The target was an HPt domain-containing protein from Aliivibrio.

Target sequence: MQTSTENKDAQEDDEPSTVLVDEKILQQIITDTDAEVMPELIKFYIIESKDRVETITNAAHTEDLYVLEFEAHTLGSSSLTLGNVALSTLARQIELHCIQHEFSDALAKARLLPEIAKESFLALEQRNALGFTN

Starting nanobody, numbered sequentially along the chain: QVQLQESGGGLVQAGGSLRLSCAASGSISDLDLMGWYRQAPGKQRELVAVIPINYISYADSVKGRFTISRDNAKNTVYLQMDSLRPEDTAVYYCNAINMLPGLSSYWGQGTQVTVSS

Predicted structure:
Amino acid sequence: MQTSTENKDAQEDDEPSTVLVDEKILQQIITDTDAEVMPELIKFYIIESKDRVETITNAAHTEDLYVLEFEAHTLGSSSLTLGNVALSTLARQIELHCIQHEFSDALAKARLLPEIAKESFLALEQRNALGFTN
Amino acid sequence: QVQLQESGGGLVQAGGSLRLSCAASGSISDLDLMGWYRQAPGKQRELVAVIPINYISYADSVKGRFTISRDNAKNTVYLQMDSLRPEDTAVYYCNAINMLPGLSSYWGQGTQVTVSS
Repeated sequence: MQTSTENKDAQEDDEPSTVLVDEKILQQIITDTDAEVMPELIKFYIIESKDRVETITNAAHTEDLYVLEFEAHTLGSSSLTLGNVALSTLARQIELHCIQHEFSDALAKARLLPEIAKESFLALEQRNALGFTN
Repeated sequence: QVQLQESGGGLVQAGGSLRLSCAASGSISDLDLMGWYRQAPGKQRELVAVIPINYISYADSVKGRFTISRDNAKNTVYLQMDSLRPEDTAVYYCNAINMLPGLSSYWGQGTQVTVSS
């Protein structure tokens, strides 16, 4: 039994799409702003993004493809900015399916969005509760 | 770039009122979050109030005494401060954040509020 210093599970199985909160992105925000702003910025993002997920879900149900594409684009950008990488990846996939007129695939991905968003926002709230320092 | 100009600070006796204003100018489209922070001597800067479009958030220490409001047509945020106390003495800073397309944060130069007993 050998545990090498560079064991493979640390390098090969890192799957960015399972990253709910990217700490490097959060640290960059602090560099760009200040630590004292982070709680209100995170609160704003979560409130707005919960509303946006609801809008995406409704647009998918009514097949309003313009709203679906637009709101998925916005969610992809805002969630990446706040470090919710897994959520951003899914939102970008929904947007891409809309652009490519793959509407069945867009709808299938949109059905996954509420659960991934719930997990992503909870992880970010839990990270926020630990606090930030400059 | 965005510039923030605070006004309305000054000296007031305990129990008095002041109204702060923060006007945003420059490349001001789509400011998402505006609000007020304050820094007393020897302390870290702390939240007072923020007003994104859809809600208002206050620090517990000012609830019921301070009211934040926003005039979106003027890109101006106001802080009405009533029932002022000596512990409200601080430099008050306006902050604005535009989250997209890239996160940008702007601070004003600050305005002094001094509450005498």

Every structure described here, and every gain, loss or lack of effect, was computed rather than measured.

The first mutant changed the binder's asparagine 54 to arginine, leucine 100 to alanine and serine 105 to glycine. On the target, Asn54 had hydrogen-bonded to Glu48, Leu100 had rested against Ser77 and Ser78, and Ser105 had touched Thr33. The combination was predicted to be harmless but no improvement, so the starting nanobody remained the working design. Arg54 formed salt bridges with target Glu48 and Asp51, while Ala100 and Gly105 made little contact and binder Met99 lost target Tyr45. The new charge pairs may have offset the lost packing.

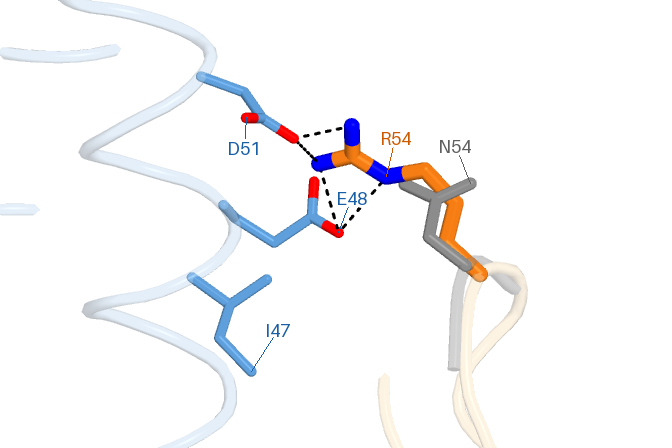
Asparagine 54 to arginine near target Glu48 and Asp51, with the old side chain gray, the new one orange and target residues blue. In every panel, a dashed line is a polar contact in that particular model; the text counts only contacts that most of the models share.

Serine 105 to glutamate altered the CDR3 residue lying against target Thr33. This was predicted to be very harmful. Glu105 still touched Thr33, so the contacts did not explain the result, though a negative charge may have been unwelcome near the target's Asp32 and Asp34.

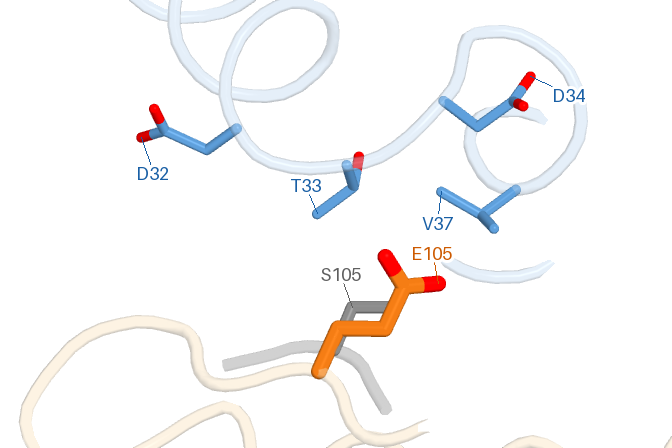
Serine 105 to glutamate beside target Asp32, Thr33 and Asp34.

Next came aspartate 32 to glutamate, valine 50 to glutamine and leucine 103 to serine, one in each CDR. Binder Asp32 had touched target Phe44, Val50 had met target Glu40, and Leu103 had covered target Ile29, Leu41 and Thr81. The set was predicted to be severely harmful, and no reliable binding arrangement emerged. Making two nonpolar contact residues polar may have contributed, but no single mutation could be blamed.

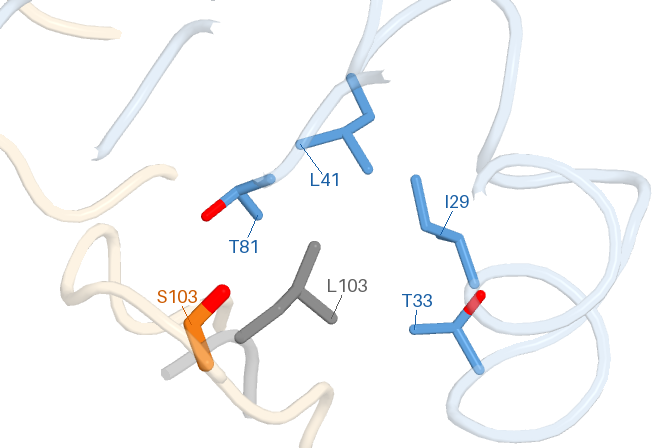
Leucine 103 to serine, overlaid on the earlier pose near target Ile29, Leu41 and Thr81.

Another mutant combined leucine 33 to methionine, tyrosine 55 to arginine and leucine 100 to alanine. Leu33 had contacted target Leu41 and Phe44, and Leu100 target Ser77 and Ser78. Tyr55 had lain across target Lys43, Phe44 and Ile47, hydrogen-bonding to the Phe44 backbone. The predicted effect was very harmful. Met33 kept leucine's partners and added target Glu40, but Arg55 only grazed Phe44 and Ala100 hardly reached Ser77. Losing the aromatic ring and the Leu100 packing were both plausible costs.

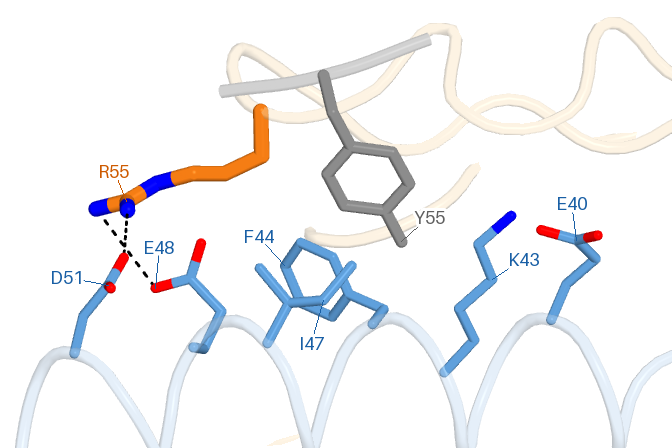
Tyrosine 55 to arginine near target Lys43, Phe44 and Ile47.

Leucine 100 to alanine was then made alone, shortening the CDR3 side chain on target Ser77 and Ser78. It was predicted to be highly harmful. Ala100 held no lasting contact, and neighboring Met99 lost target Ser78. Leucine probably helped seat the loop on this helix, which suggested that the accompanying mutations in the first mutant had compensated for its removal.

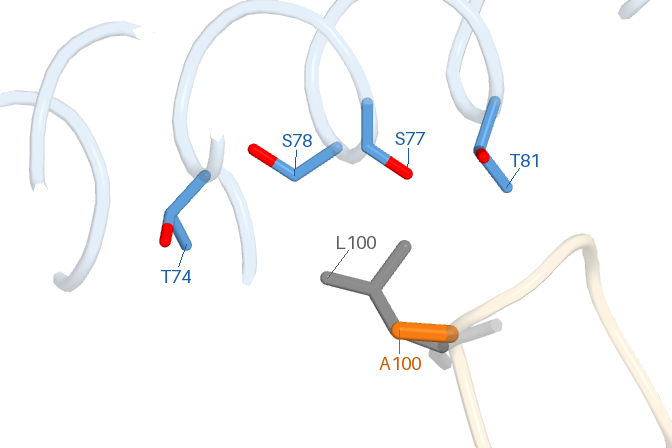
Leucine 100 to alanine opposite target Ser77 and Ser78.

Leucine 33 to methionine was also tried separately, at the CDR1 position touching target Leu41 and Phe44. The swap was predicted to be harmless, without benefit, and was not kept. Met33 retained Leu41 and exchanged Phe44 for target Glu40. A flexible nonpolar side chain of similar size apparently served about equally well.

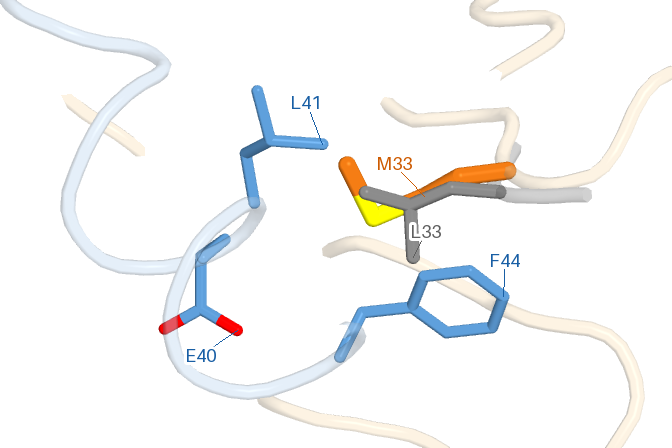
Leucine 33 to methionine among target Glu40, Leu41 and Phe44.

Leucine 100 to glycine removed the side chain facing target Ser77 and Ser78 altogether. This mutation was predicted to be harmful. Gly100 only brushed target Thr81, while Met99 lost target Ser78 and Leu103 lost target Ile29. That again suggested a supporting role for leucine, although the contacts did not explain why glycine cost less than alanine.

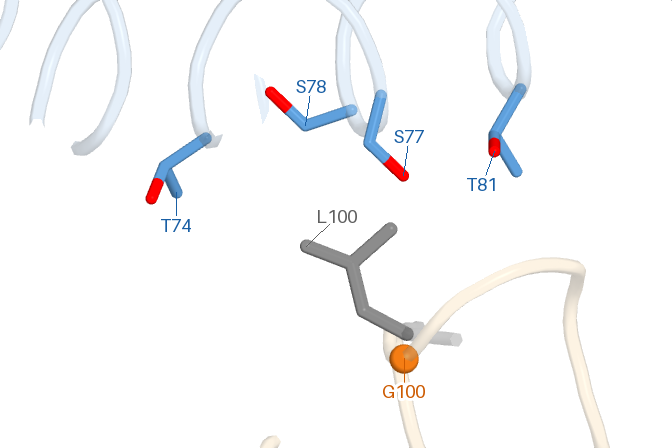
Leucine 100 to glycine near target Ser77, Ser78 and Thr81.

In CDR2, serine 57 to proline replaced a residue in faint contact with target Glu40 and Lys43. It was predicted to be very harmful, leaving the nanobody without a dependable placement. Proline restricts the backbone and lacks an amide hydrogen, so it may have distorted the segment that carries Tyr55.

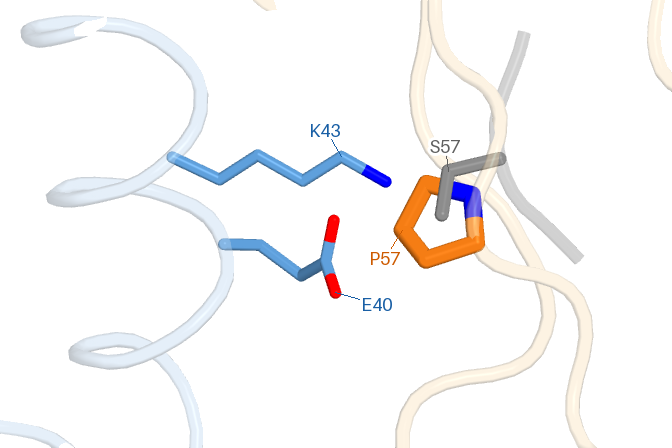
Serine 57 to proline, overlaid on the earlier pose beside target Glu40 and Lys43.

Leucine 103 to arginine changed the CDR3 residue against target Ile29, Leu41 and Thr81. The prediction was a severely harmful effect, and the geometry of the complex became uncertain. A long, charged side chain was probably hard to accommodate on this largely nonpolar patch.

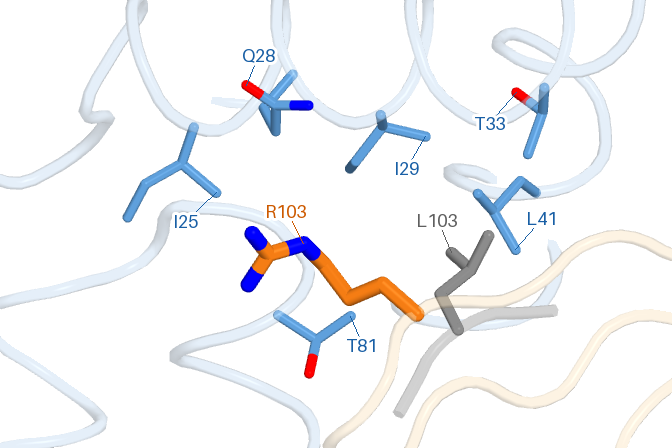
Leucine 103 to arginine near target Ile29, Leu41 and Thr81.

The following mutant took asparagine 54 to histidine, replacing the hydrogen-bond partner of target Glu48. It was predicted to be harmful. His54 preserved the bond, but contacts changed elsewhere: framework Tyr37 moved from target Glu36 to Asp34, Trp107 lost target Val37, and Met99 lost target Ser78. The ring may have kept its bond at the expense of the wider fit.

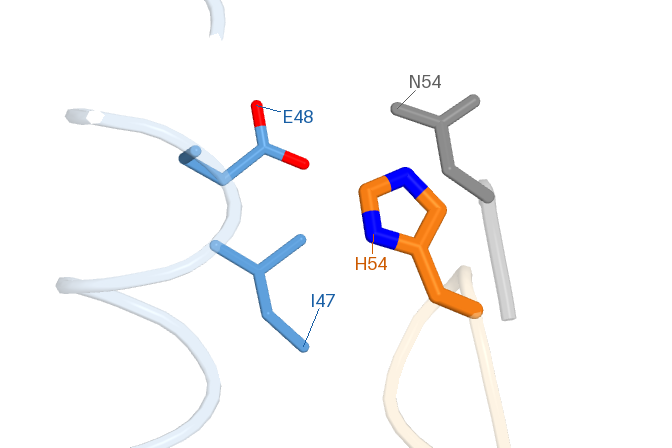
Asparagine 54 to histidine beside target Ile47 and Glu48.

Tyrosine 55 to serine, serine 57 to phenylalanine and serine 105 to leucine were made together. On the target, Tyr55 had covered Lys43, Phe44 and Ile47, Ser57 had skimmed Glu40 and Lys43, and Ser105 had met Thr33. Jointly they were predicted to be harmful. The nanobody shifted, with Phe57 on target Glu36, Leu105 on target Asp32 and Thr33, and Ser55 lacking a stable partner. Binder Asp32 and Leu33 both left target Phe44, although binder Leu31 reached it. The new contacts seemingly did not repay those lost around Phe44.

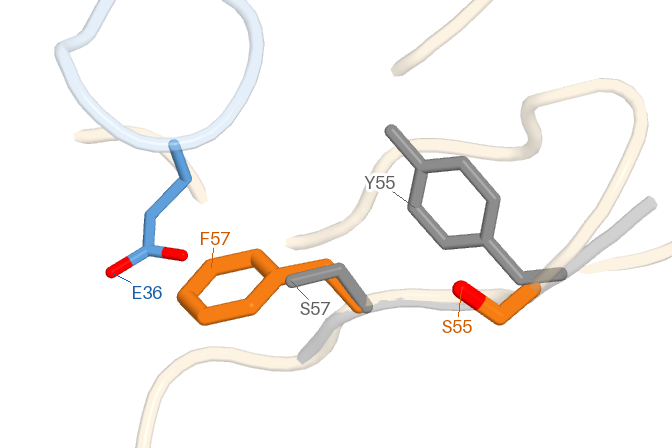
Tyrosine 55 to serine and serine 57 to phenylalanine with target Glu36, the old binder overlaid on the new pose.

A further mutant carried aspartate 32 to tyrosine, tyrosine 55 to alanine and methionine 99 to tryptophan. All three original residues had touched target Phe44, with Tyr55 also reaching target Lys43 and Ile47, and Met99 target Leu41, Tyr45, Ser78 and Leu82. These mutations were predicted to be very harmful, and no trustworthy pose was found. Crowding by tryptophan or loss of the Tyr55 ring could have contributed, but the effects were inseparable.

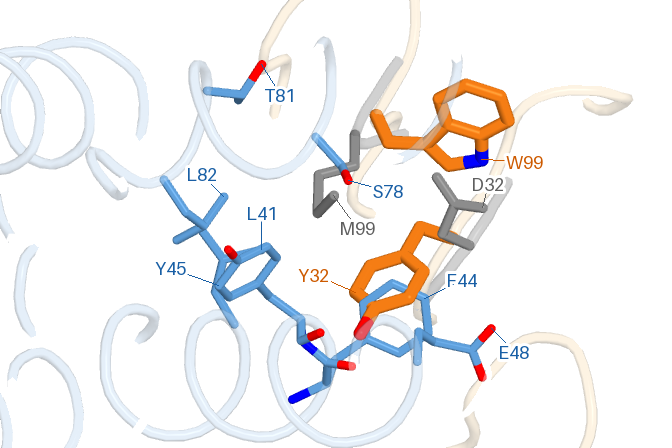
Methionine 99 to tryptophan and aspartate 32 to tyrosine, overlaid on the earlier pose near target Leu41, Phe44 and Tyr45.

On its own, aspartate 32 to tyrosine changed a CDR1 contact with target Phe44. This too was predicted to be very harmful, again with no well-defined complex. Every mutant that enlarged this binder residue had fared badly, so room beside Phe44 may have been limited, though only tyrosine was tested alone.

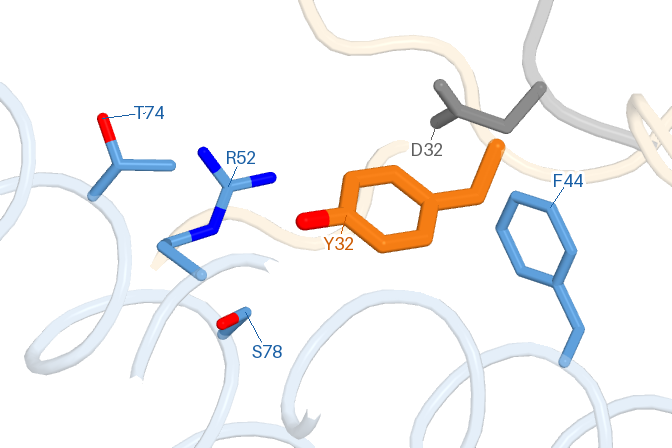
Aspartate 32 to tyrosine near target Phe44, Arg52, Thr74 and Ser78.

Serine 57 to glycine removed the small side chain just within reach of target Glu40 and Lys43. The change was predicted to be highly harmful. Gly57 made no persistent contact, but so small a loss hardly explained the outcome. Taken with proline, it suggested that CDR2 was sensitive to backbone behavior here.

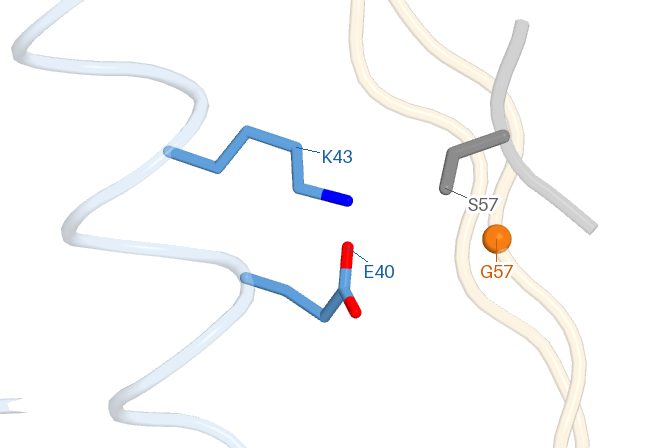
Serine 57 to glycine opposite target Glu40 and Lys43.

Leucine 103 to alanine trimmed the side chain lying on target Ile29, Leu41 and Thr81. It was predicted to be helpful, and this mutant became the working design. Ala103 only lightly touched those residues and target Asp32 and Thr33. Binder Arg45 also lost its salt bridge to target Asp34, and Met99 lost target Ser78, so the contacts did not account for the gain. A small nonpolar residue may have let CDR3 settle with less strain.

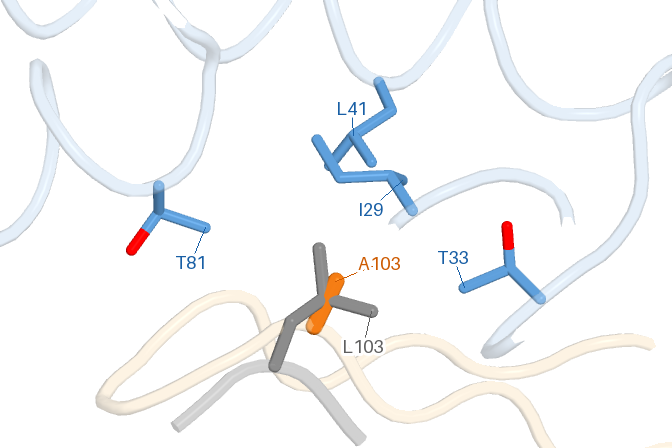
Leucine 103 to alanine near target Ile29, Thr33, Leu41 and Thr81.

On that background came isoleucine 53 to histidine, serine 57 to aspartate and isoleucine 97 to valine. Ile53 had no regular target partner, Ser57 by now hydrogen-bonded to target Glu40, and Ile97 leaned on target Val37. The trio was predicted to be helpful, and all three entered the working design. Asp57 formed a salt bridge with target Lys43 while lying against the like-charged Glu40. His53 made no consistent contact, Val97 grazed target Leu41, and Met99 regained target Ser78. The salt bridge may have outweighed the repulsion, but no mutant isolated its contribution.

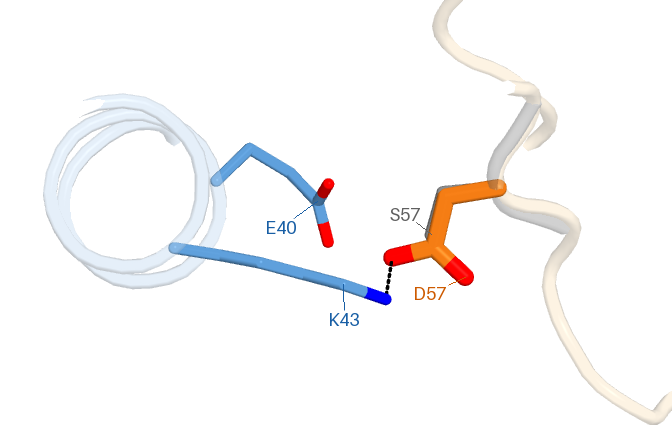
Serine 57 to aspartate beside target Glu40 and Lys43.

Proline 52 to phenylalanine was then made in the new working design, where Pro52 sat against target Phe44. The substitution was predicted to be very harmful and was discarded. Phe52 kept Phe44 and, along with binder His53 and Tyr55, reached target Glu48. However, binder Asp32 lost Phe44, Tyr37 lost target Val37, and Tyr55 lost target Lys43. The larger ring, or the loss of proline's rigidity, probably disturbed the surrounding fit.

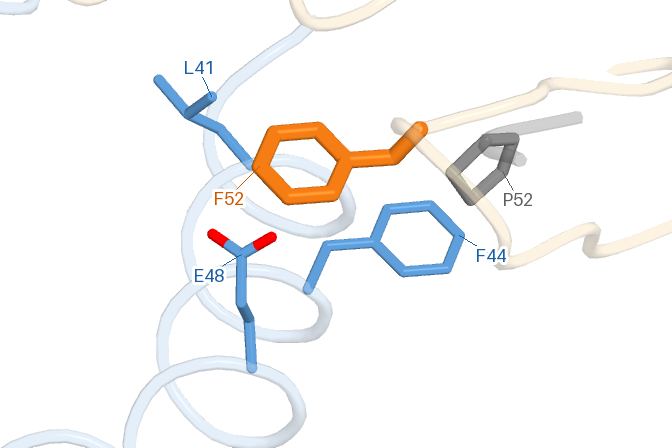
Proline 52 to phenylalanine near target Leu41, Phe44 and Glu48.

Methionine 99 to glutamate replaced the CDR3 side chain nestled among target Leu41, Phe44, Tyr45, Ser78 and Leu82. Its predicted effect was severely harmful, and the nanobody could no longer be placed with confidence. Burying a carboxylate in this mostly hydrophobic pocket would likely strip it of water without supplying a countercharge.

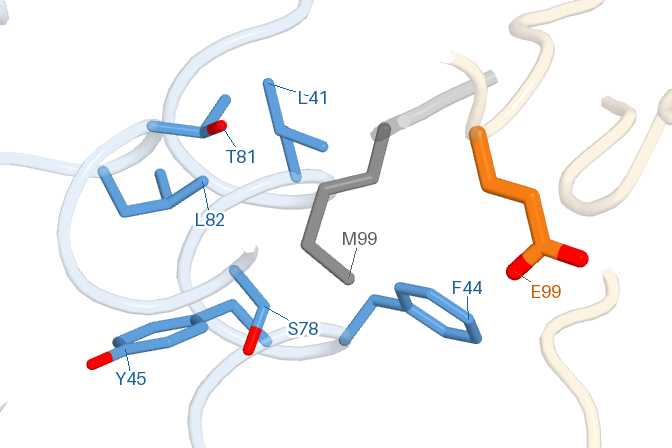
Methionine 99 to glutamate, overlaid on the earlier pose among target Leu41, Phe44, Tyr45 and Leu82.

The best design overall carried leucine 103 to alanine, isoleucine 53 to histidine, serine 57 to aspartate and isoleucine 97 to valine. It was predicted to improve on the start, and its interface was modelled with confidence.

Final sequence: QVQLQESGGGLVQAGGSLRLSCAASGSISDLDLMGWYRQAPGKQRELVAVIPHNYIDYADSVKGRFTISRDNAKNTVYLQMDSLRPEDTAVYYCNAVNMLPGASSYWGQGTQVTVSS

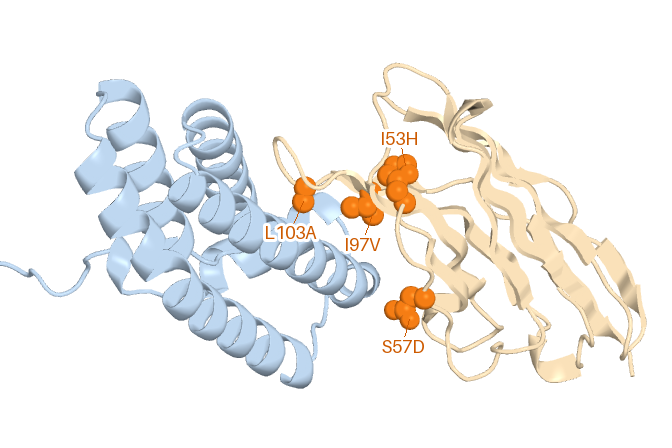
The whole final complex, with the target pale blue, the binder pale orange and side chains that differ from the start as orange spheres.

The predictions favored a binder that covered the target's hydrophobic surface around Leu41 and Phe44. Binder Met99 supplied a flexible nonpolar side chain there, supported by leucine or methionine at 33, compact Asp32 and Pro52, and aromatic Tyr55, while Leu100 rested on target Ser77 and Ser78. Polar contacts flanked this core, with Asn54 bonding to target Glu48 and Asp57, introduced alongside two other mutations, pairing with target Lys43. Framework Tyr37, Arg45, Leu47 and Trp107 met the target stretch from Asp34 to Glu40 but were never varied. At binder position 103, alanine was preferred to leucine despite its lighter contact.

In the binder, the predictions disfavored glutamate at 99 or 105, arginine at 103, aromatic bulk at 32 or 52, histidine at 54, proline or glycine at 57, and shortening Leu100 alone. Every mutant lacking Tyr55 also fared worse, although each carried other mutations.